Student: The target is a PD-(D/E)XK endonuclease-like domain-containing protein from Clostridia, possibly just one domain of it, and the binder is a 77-residue minibinder.

Target sequence: MAKVQFSELWPQLMGLVPVYTRDGVNGTSILLEKNPALFCEVKTKTMLGRLCRTFLIDLRLAHRAYSHICGRRYAVPISLRPGLVMVPVRARTARVKDDGTRAYLVKDKIRKYLPEDRRSNMSGTRIVFVNDTSIVVPHRWSNVREVMVAAELVEREGVKLNGYLVDRIGCEVRENPDSYCCKKCPRRDLCYPEEE

Starting binder: MAFSEEEMEVVQQLSKIALNEEAYRAALEKLSEEEREALKRIVRAYRENPVAWYDAAGQEEQRDNIELFKKILKKIQ

Backbone model:
Amino acid sequence: MAKVQFSELWPQLMGLVPVYTRDGVNGTSILLEKNPALFCEVKTKTMLGRLCRTFLIDLRLAHRAYSHICGRRYAVPISLRPGLVMVPVRARTARVKDDGTRAYLVKDKIRKYLPEDRRSNMSGTRIVFVNDTSIVVPHRWSNVREVMVAAELVEREGVKLNGYLVDRIGCEVRENPDSYCCKKCPRRDLCYPEEE
Amino acid sequence: MAFSEEEMEVVQQLSKIALNEEAYRAALEKLSEEEREALKRIVRAYRENPVAWYDAAGQEEQRDNIELFKKILKKIQ
């Protein structure tokens, strides 16, 4: 299977959605705005970890930081950069405990979300993307709204957090993409004049 | 039953049509009225839940749609 290059794909990324293959393999469907979806035989949380590492972010540490910011222990949105806030939403019932239940959707790619009852006695929410495709998740609209509200806070605070990290180490990282050595830029505050 | 690798290539073609309005309209022009209604239903099914076309359980529900789309695809290529 081809290796997913998130450095090239992230602008189109709409979501990482867990799926089971014909053979029962727990994999991930990668929803893209303008291209057919990609599939990887990799757990969805592992794919999220790879996405985070593309932006030099450790998922476990990011989860802890954003958990404190938004006051949630579970289903914690993660900001990777402006325009790339990952929103966790329960998307399935796992066949095996460790297979995971969550999709990770890009906040800015969600155009709207509406109540939609699923089959018989099951509440659901239709999440409509900017390209007018959608998914239905097995959660009430109010639950989806709660995580979307948390994602707004994470987005706002993520700009502050990422700016802090960039201000202290980012000049060296940008100048040394292979090494990420952050100690050599004596003019870090001059390297990030982003407010102009 | 889940989709074969050949059938996943057919899903790729459906996806290209469903995600591009120009391609969608061009495909509709090549079809009879009955075939157009079928394609519209199939594209709507894709757009309303693309993940179902990649998930084994969803693929079982889409079996009739992919078989019909295979026939339509032959006419629009």

What does the site look like?

Tutor: It combines strands and loops. The target's strands supply Val17, Val19, Tyr20, Leu31, Arg126, Thr133 and Ser134, and its loops add Arg22, Asn35, Pro36 and Ala37. Every structure and outcome here is computed, with no experiment to confirm it. Mutations are always in the binder, and each mutant is compared with the working design, the best so far.

Student: What does Lys16Trp + Pro50Tyr do to binding?

Tutor: It greatly weakens predicted binding, leaving no reliable pose. Lys16 in helix 1 only grazes target Pro36, while Pro50 in helix 4 rests against target Thr133. Two bulky aromatics may crowd the interface, but their effects can't be separated.

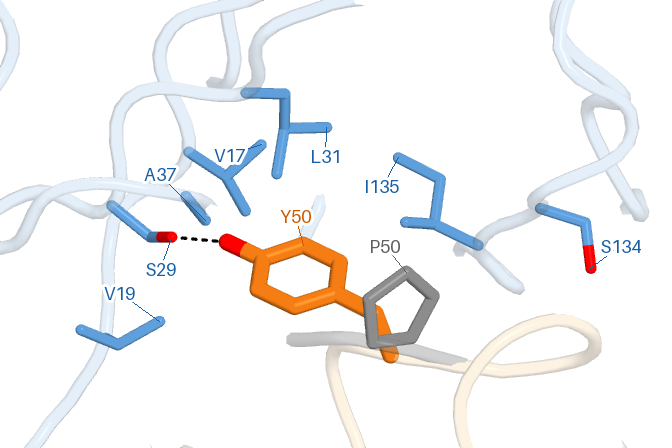
Pro50Tyr near target Val17, Leu31 and Ser134, with the old side chain gray, the new one orange and target residues blue. Each close-up shows one of several predicted models, with close polar atoms joined by dashes; the text follows the consensus of the predictions, so the two can differ.

Student: Is Arg47Thr + Tyr54Asn an upgrade over the working design?

Tutor: No, it's a large predicted downgrade, with no dependable placement. Arg47 in helix 3 lies against target Thr133 and shares a backbone hydrogen bond with target Ser134. Tyr54 in helix 4 covers target Ala37. Both replacements are shorter, and either could be responsible.

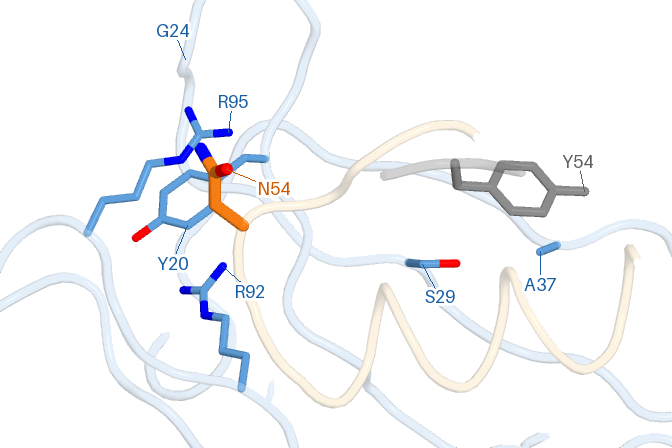
Tyr54Asn, laid onto the earlier design's pose, near target Tyr20, Ser29 and Ala37.

Student: Judge the Lys16Phe mutant: does binding drop?

Tutor: Yes, it's predicted to drop. Phenylalanine brushes target Pro36 as lightly as lysine does, so the ring gains no extra contact. The contacts don't explain the loss.

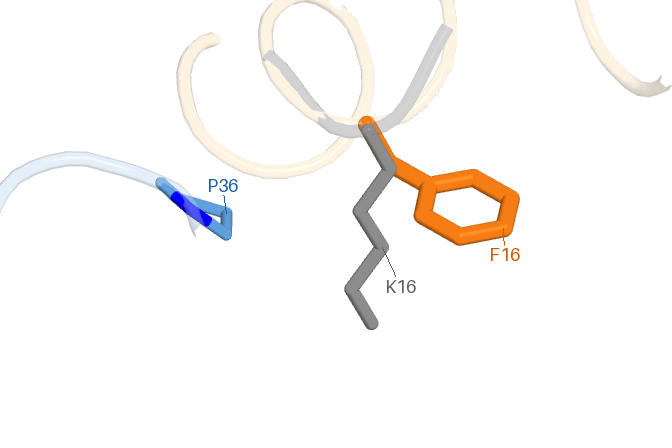
Lys16Phe beside target Pro36.

Student: I'm curious whether Glu48Lys + Glu61Asp leaves the target bound more firmly.

Tutor: No, about as firmly in the model. Residue 48 in helix 3 hydrogen-bonds to target Arg126 and Ser134 through its backbone. That probably explains why it tolerates lysine, even with a positive charge now near the arginine. Residue 61 in helix 5 has no lasting target contact in either form. The working design stays.

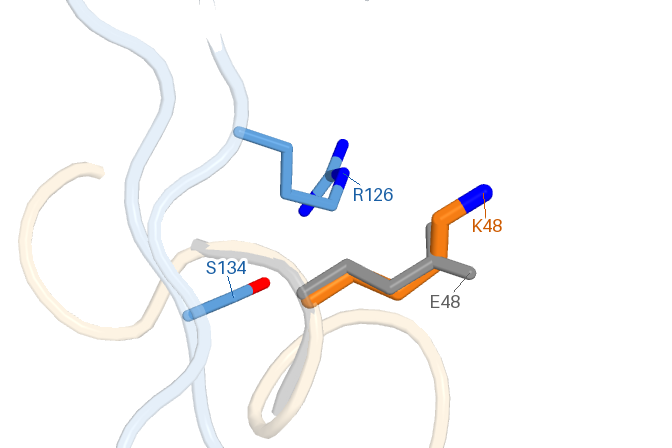
Glu48Lys with target Arg126 and Ser134.

Student: What does Ser15Asn do to binding?

Tutor: It sharply weakens predicted binding, and the pose becomes uncertain. Ser15 in helix 1 sits against target Pro36. Asparagine's larger, polar amide may fit poorly against that nonpolar ring.

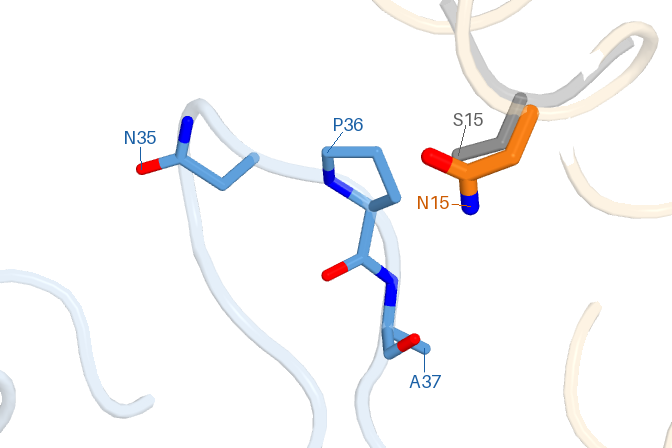
Ser15Asn near target Asn35, Pro36 and Ala37.

Student: Is Arg44Glu + Asp64Glu an upgrade?

Tutor: No, it's a steep computed downgrade, with no trustworthy pose. Neither Arg44 in helix 3 nor Asp64 in helix 5 touches the target consistently, so the contacts offer no explanation. The charge reversal might disturb the binder itself, but that is a guess.

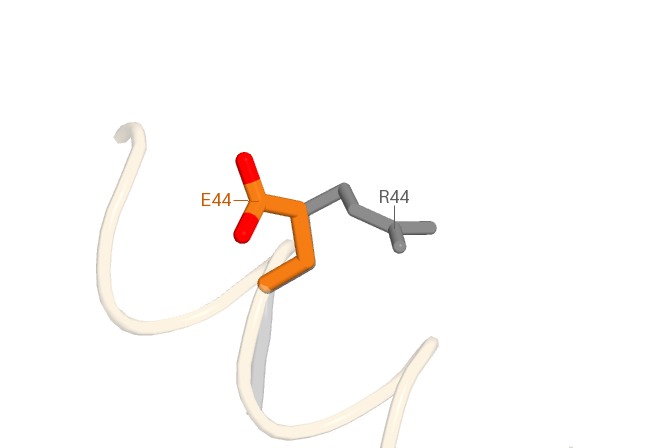
Arg44Glu, laid onto the earlier design's pose, with no target residue close enough to be drawn.

Student: Judge the Asp55Asn mutant: does binding drop?

Tutor: Yes, the prediction falls steeply and the binder has no clear position. Asp55, in a binder loop, lies against target Val19 and hydrogen-bonds to the backbone of target Tyr20. Asparagine is similar in size, but drops the charge and swaps an accepting oxygen for a donating nitrogen. The carboxylate therefore seems to matter.

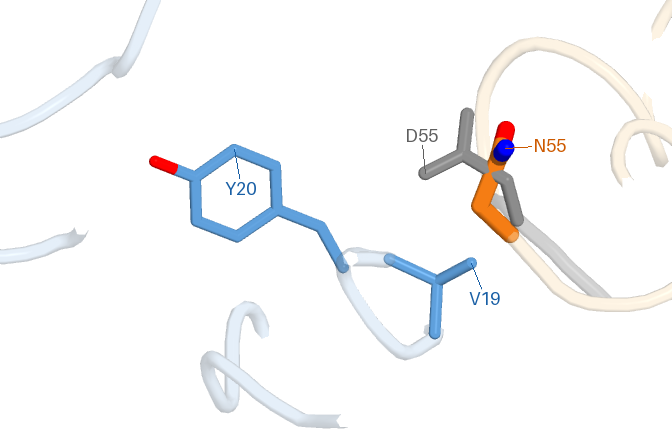
Asp55Asn, laid onto the earlier design's pose, with target Val19 and Tyr20.

Student: Does Ser15Phe leave the target bound more firmly?

Tutor: No, far less firmly by prediction, and no convincing pose remains. A nonpolar ring could in principle suit target Pro36, yet it fares as badly as asparagine. That suggests space is limited where serine sits.

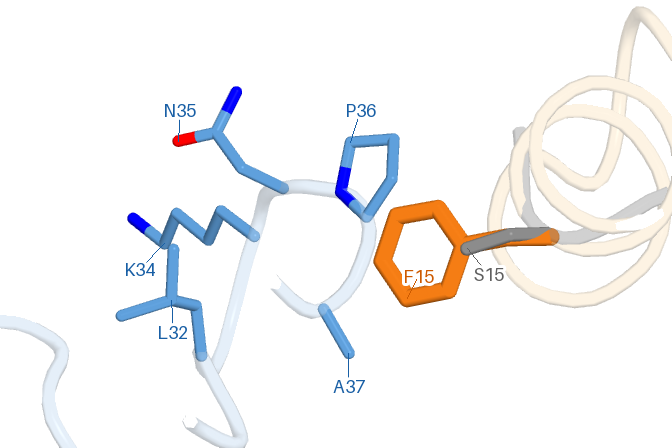
Ser15Phe near target Leu32, Asn35, Pro36 and Ala37.

Student: What does Ala2Gly do to binding?

Tutor: It strengthens predicted binding, and this mutant becomes the working design. Ala2, in the binder's N-terminal loop, leans on target Arg22, whereas glycine only skims it. Less contact doesn't itself explain a gain, though a more flexible terminus may let the binder settle better.

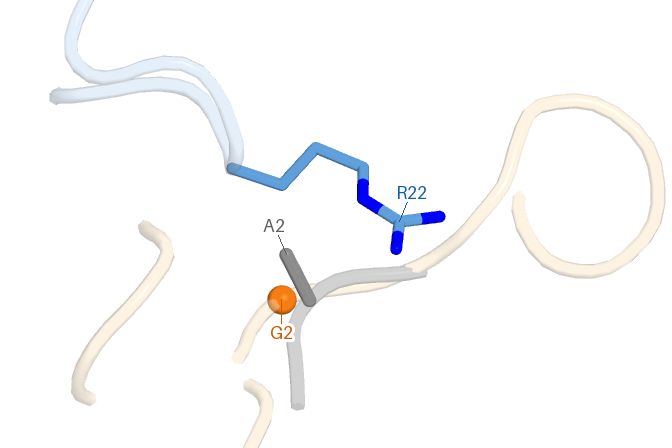
Ala2Gly beside target Arg22.

Student: Is Gln12Leu + Ser15Trp an upgrade over this working design?

Tutor: No, it's a major predicted downgrade, without a reliable pose. Gln12 in helix 1 lightly touches target Pro36, and Ser15 sits against it. Tryptophan fits the suspicion of crowding at position 15, although leucine's share is unknown.

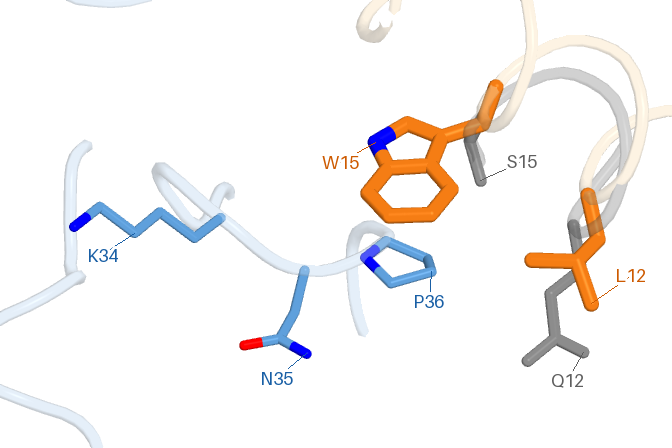
Gln12Leu + Ser15Trp near target Lys34, Asn35 and Pro36.

Student: Judge the Val51Glu + Ala56Glu mutant: does binding drop?

Tutor: Yes, it drops heavily in the model, and the placement is uncertain. Val51 in helix 4 nestles against target Val17 and Leu31, while Ala56 in helix 5 shares a backbone hydrogen bond with target Tyr20. Burying a carboxylate in that hydrophobic patch is likely costly, though neither mutation appears alone.

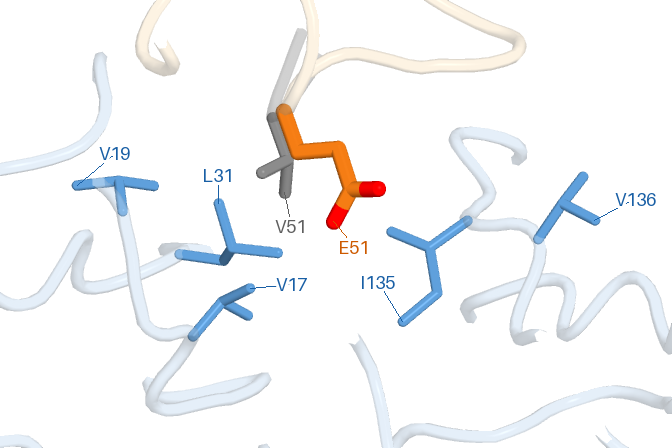
Val51Glu, laid onto the earlier design's pose, near target Val17, Val19 and Leu31.

Student: I'm curious whether Ser15Ala + Ala57Glu leaves the target bound more firmly.

Tutor: Yes, more firmly by prediction, so both join Gly2 in the working design. Alanine keeps the contact with target Pro36 while shedding a hydroxyl, which may suit the nonpolar ring. Residue 57 in helix 5 goes from no regular contact to grazing target Arg95, whose charge is opposite to glutamate's. Either mutation could supply the gain.

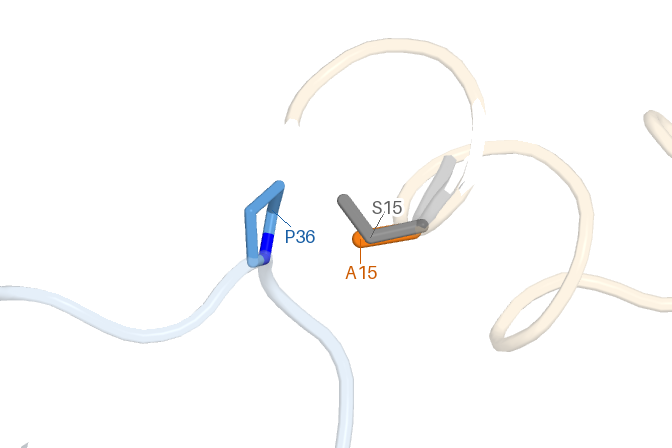
Ser15Ala beside target Pro36.

Student: What does Gly2Ala + Gln12Tyr do to binding?

Tutor: It greatly weakens predicted binding. Alanine restores the closer contact with target Arg22, undoing a favorable mutation. Gln12 by now rests against target Pro36, whereas tyrosine only brushes that residue and target Ala37. Both mutations may contribute.

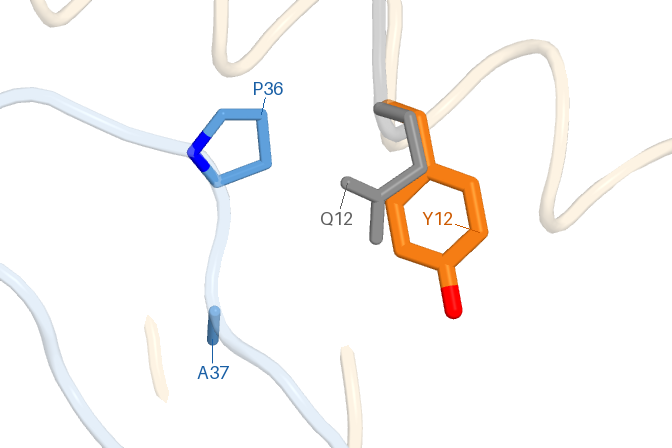
Gln12Tyr near target Pro36 and Ala37.

Student: Is Phe3Leu + Glu48Gln an upgrade?

Tutor: No, it's a predicted downgrade. Phe3 in the N-terminal loop skims target Arg22, and leucine loses that touch. Gln48 keeps the backbone hydrogen bonds to target Arg126 and Ser134, and binder Ala56 gains contact with target Thr21 and Arg22. Since position 48 tolerates lysine, suspicion leans toward Phe3Leu, without proof.

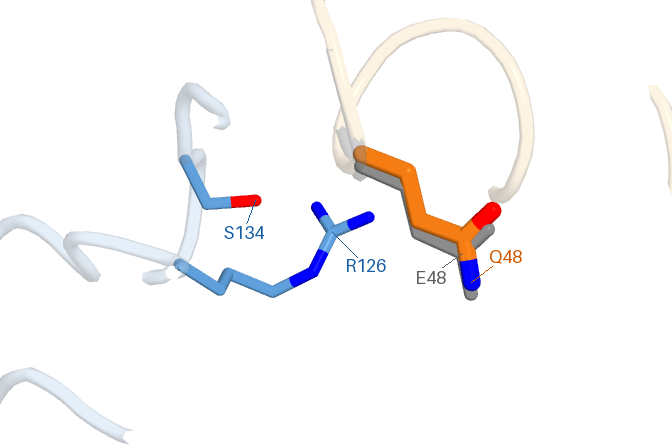
Glu48Gln with target Arg126 and Ser134.

Student: Judge the Ala15Val + Lys16Arg mutant: does binding drop?

Tutor: No, predicted binding holds steady, and neither mutation is kept. Valine still sits against target Pro36, so position 15 apparently has room for a compact branched side chain. Lys16 lies against the same proline in the working design, while arginine only grazes it. Binder Tyr54 gains a hydrogen bond to the backbone of target Ala37, with no net benefit.

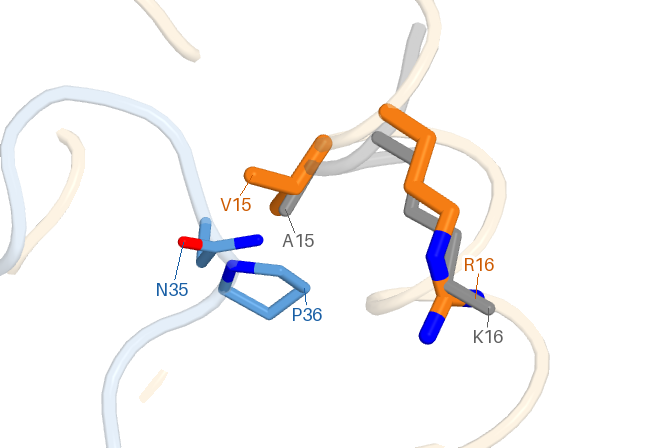
Ala15Val + Lys16Arg near target Asn35 and Pro36.

Student: Does Phe3Trp + Glu57Lys leave the target bound more firmly?

Tutor: No, less firmly in the model. Tryptophan touches target Arg22 as lightly as phenylalanine does, while lysine loses glutamate's slight contact with target Arg95. Replacing an attractive charge with a repulsive one is a plausible cause, but tryptophan may also play a part.

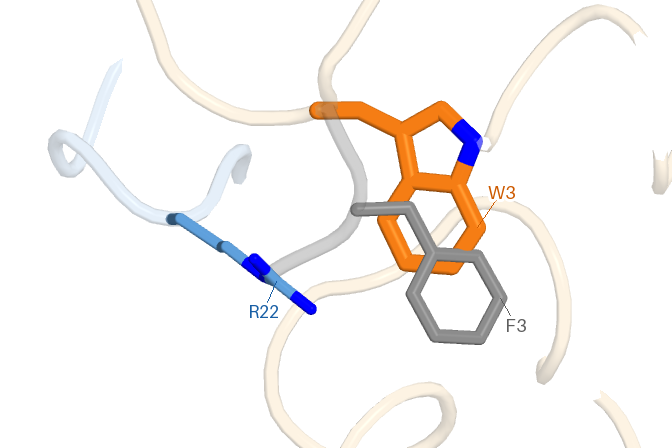
Phe3Trp beside target Arg22, with the old binder laid onto the new pose.

Student: What does Val51Ala + Tyr54Asn do to binding?

Tutor: Nothing notable; predicted binding holds, and the working design stays. Ala51 keeps target Val17 but no longer reaches target Leu31. Asn54 leaves target Ala37 to lie against target Val19, Ser29 and Phe39, hydrogen-bonding to the serine, which may offset the lost packing. This hints that Arg47Thr drove the earlier loss involving Tyr54Asn, though the surrounding binder differs.

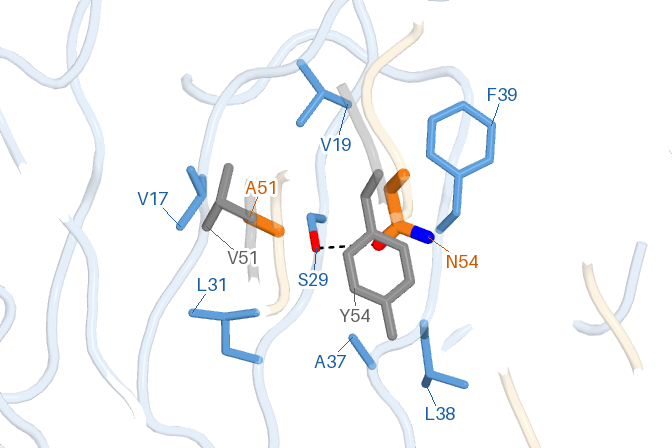
Val51Ala + Tyr54Asn near target Val17, Val19, Ser29, Leu31, Ala37 and Phe39.

Student: Is Phe3Leu + Leu19Met an upgrade?

Tutor: No, it's a large predicted downgrade. Leu3 still brushes target Arg22 this time, and Met19 in helix 1 meets target Asn35 as leucine does, so the contacts don't account for it. Both mutants containing Phe3Leu fare worse, but each carries a second mutation.

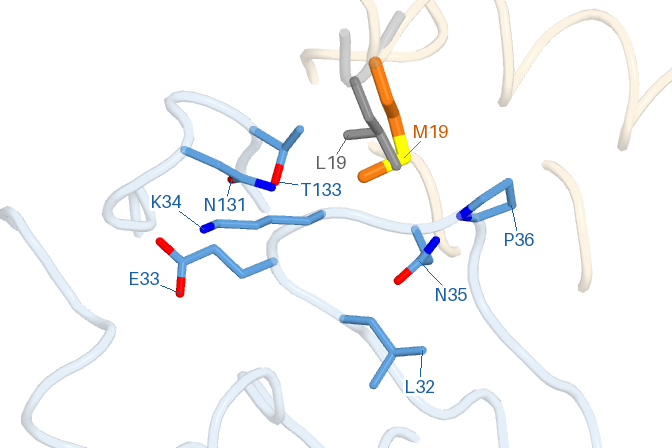
Leu19Met near target Lys34, Asn35, Pro36 and Thr133.

Student: Which design is best overall?

Tutor: The one carrying Ala2Gly + Ser15Ala + Ala57Glu. It is predicted to bind far better than the start, with a confidently modelled interface.

Final binder: MGFSEEEMEVVQQLAKIALNEEAYRAALEKLSEEEREALKRIVRAYRENPVAWYDAEGQEEQRDNIELFKKILKKIQ

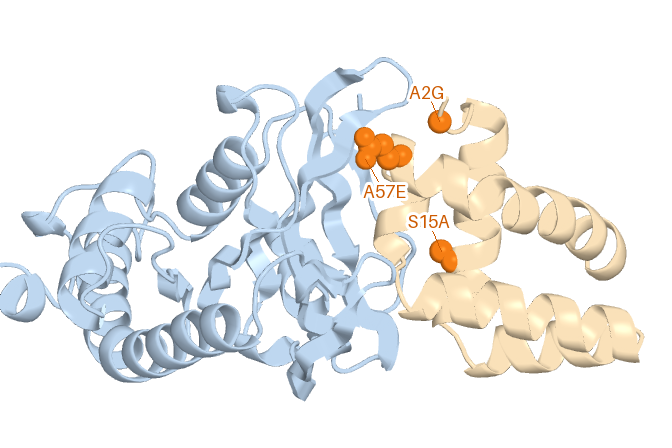
The whole final complex, with the target pale blue, the binder pale orange and side chains that differ from the start as orange spheres.

Student: So what does this target want from a binder?

Tutor: The predictions favor a close fit between helix 1 and the target's Asn35 and Pro36, made by binder Gln12, Ala15, Lys16 and Leu19. Position 15 does best with something compact, such as alanine or valine.

Along the target's strands, they favor keeping the backbone hydrogen bonds from binder residues 47 and 48 to target Ser134 and Arg126, with Arg47 and Pro50 against target Thr133. The side chain at 48 seems less constrained. Binder position 51 appears to need a small nonpolar group facing target Val17, and 54 takes tyrosine, or asparagine when paired with Ala51. Binder Asp55 and Ala56 hold the backbone of target Tyr20, and the aspartate's carboxylate looks especially important.

At the edges, the predictions favor binder Gly2 and, more tentatively, Phe3 and Glu57. They argue against asparagine or aromatics at 15, phenylalanine at 16 and asparagine at 55. On the weaker evidence of paired mutations, they also discourage bulky rings at 12 or 50 and a charge at 51.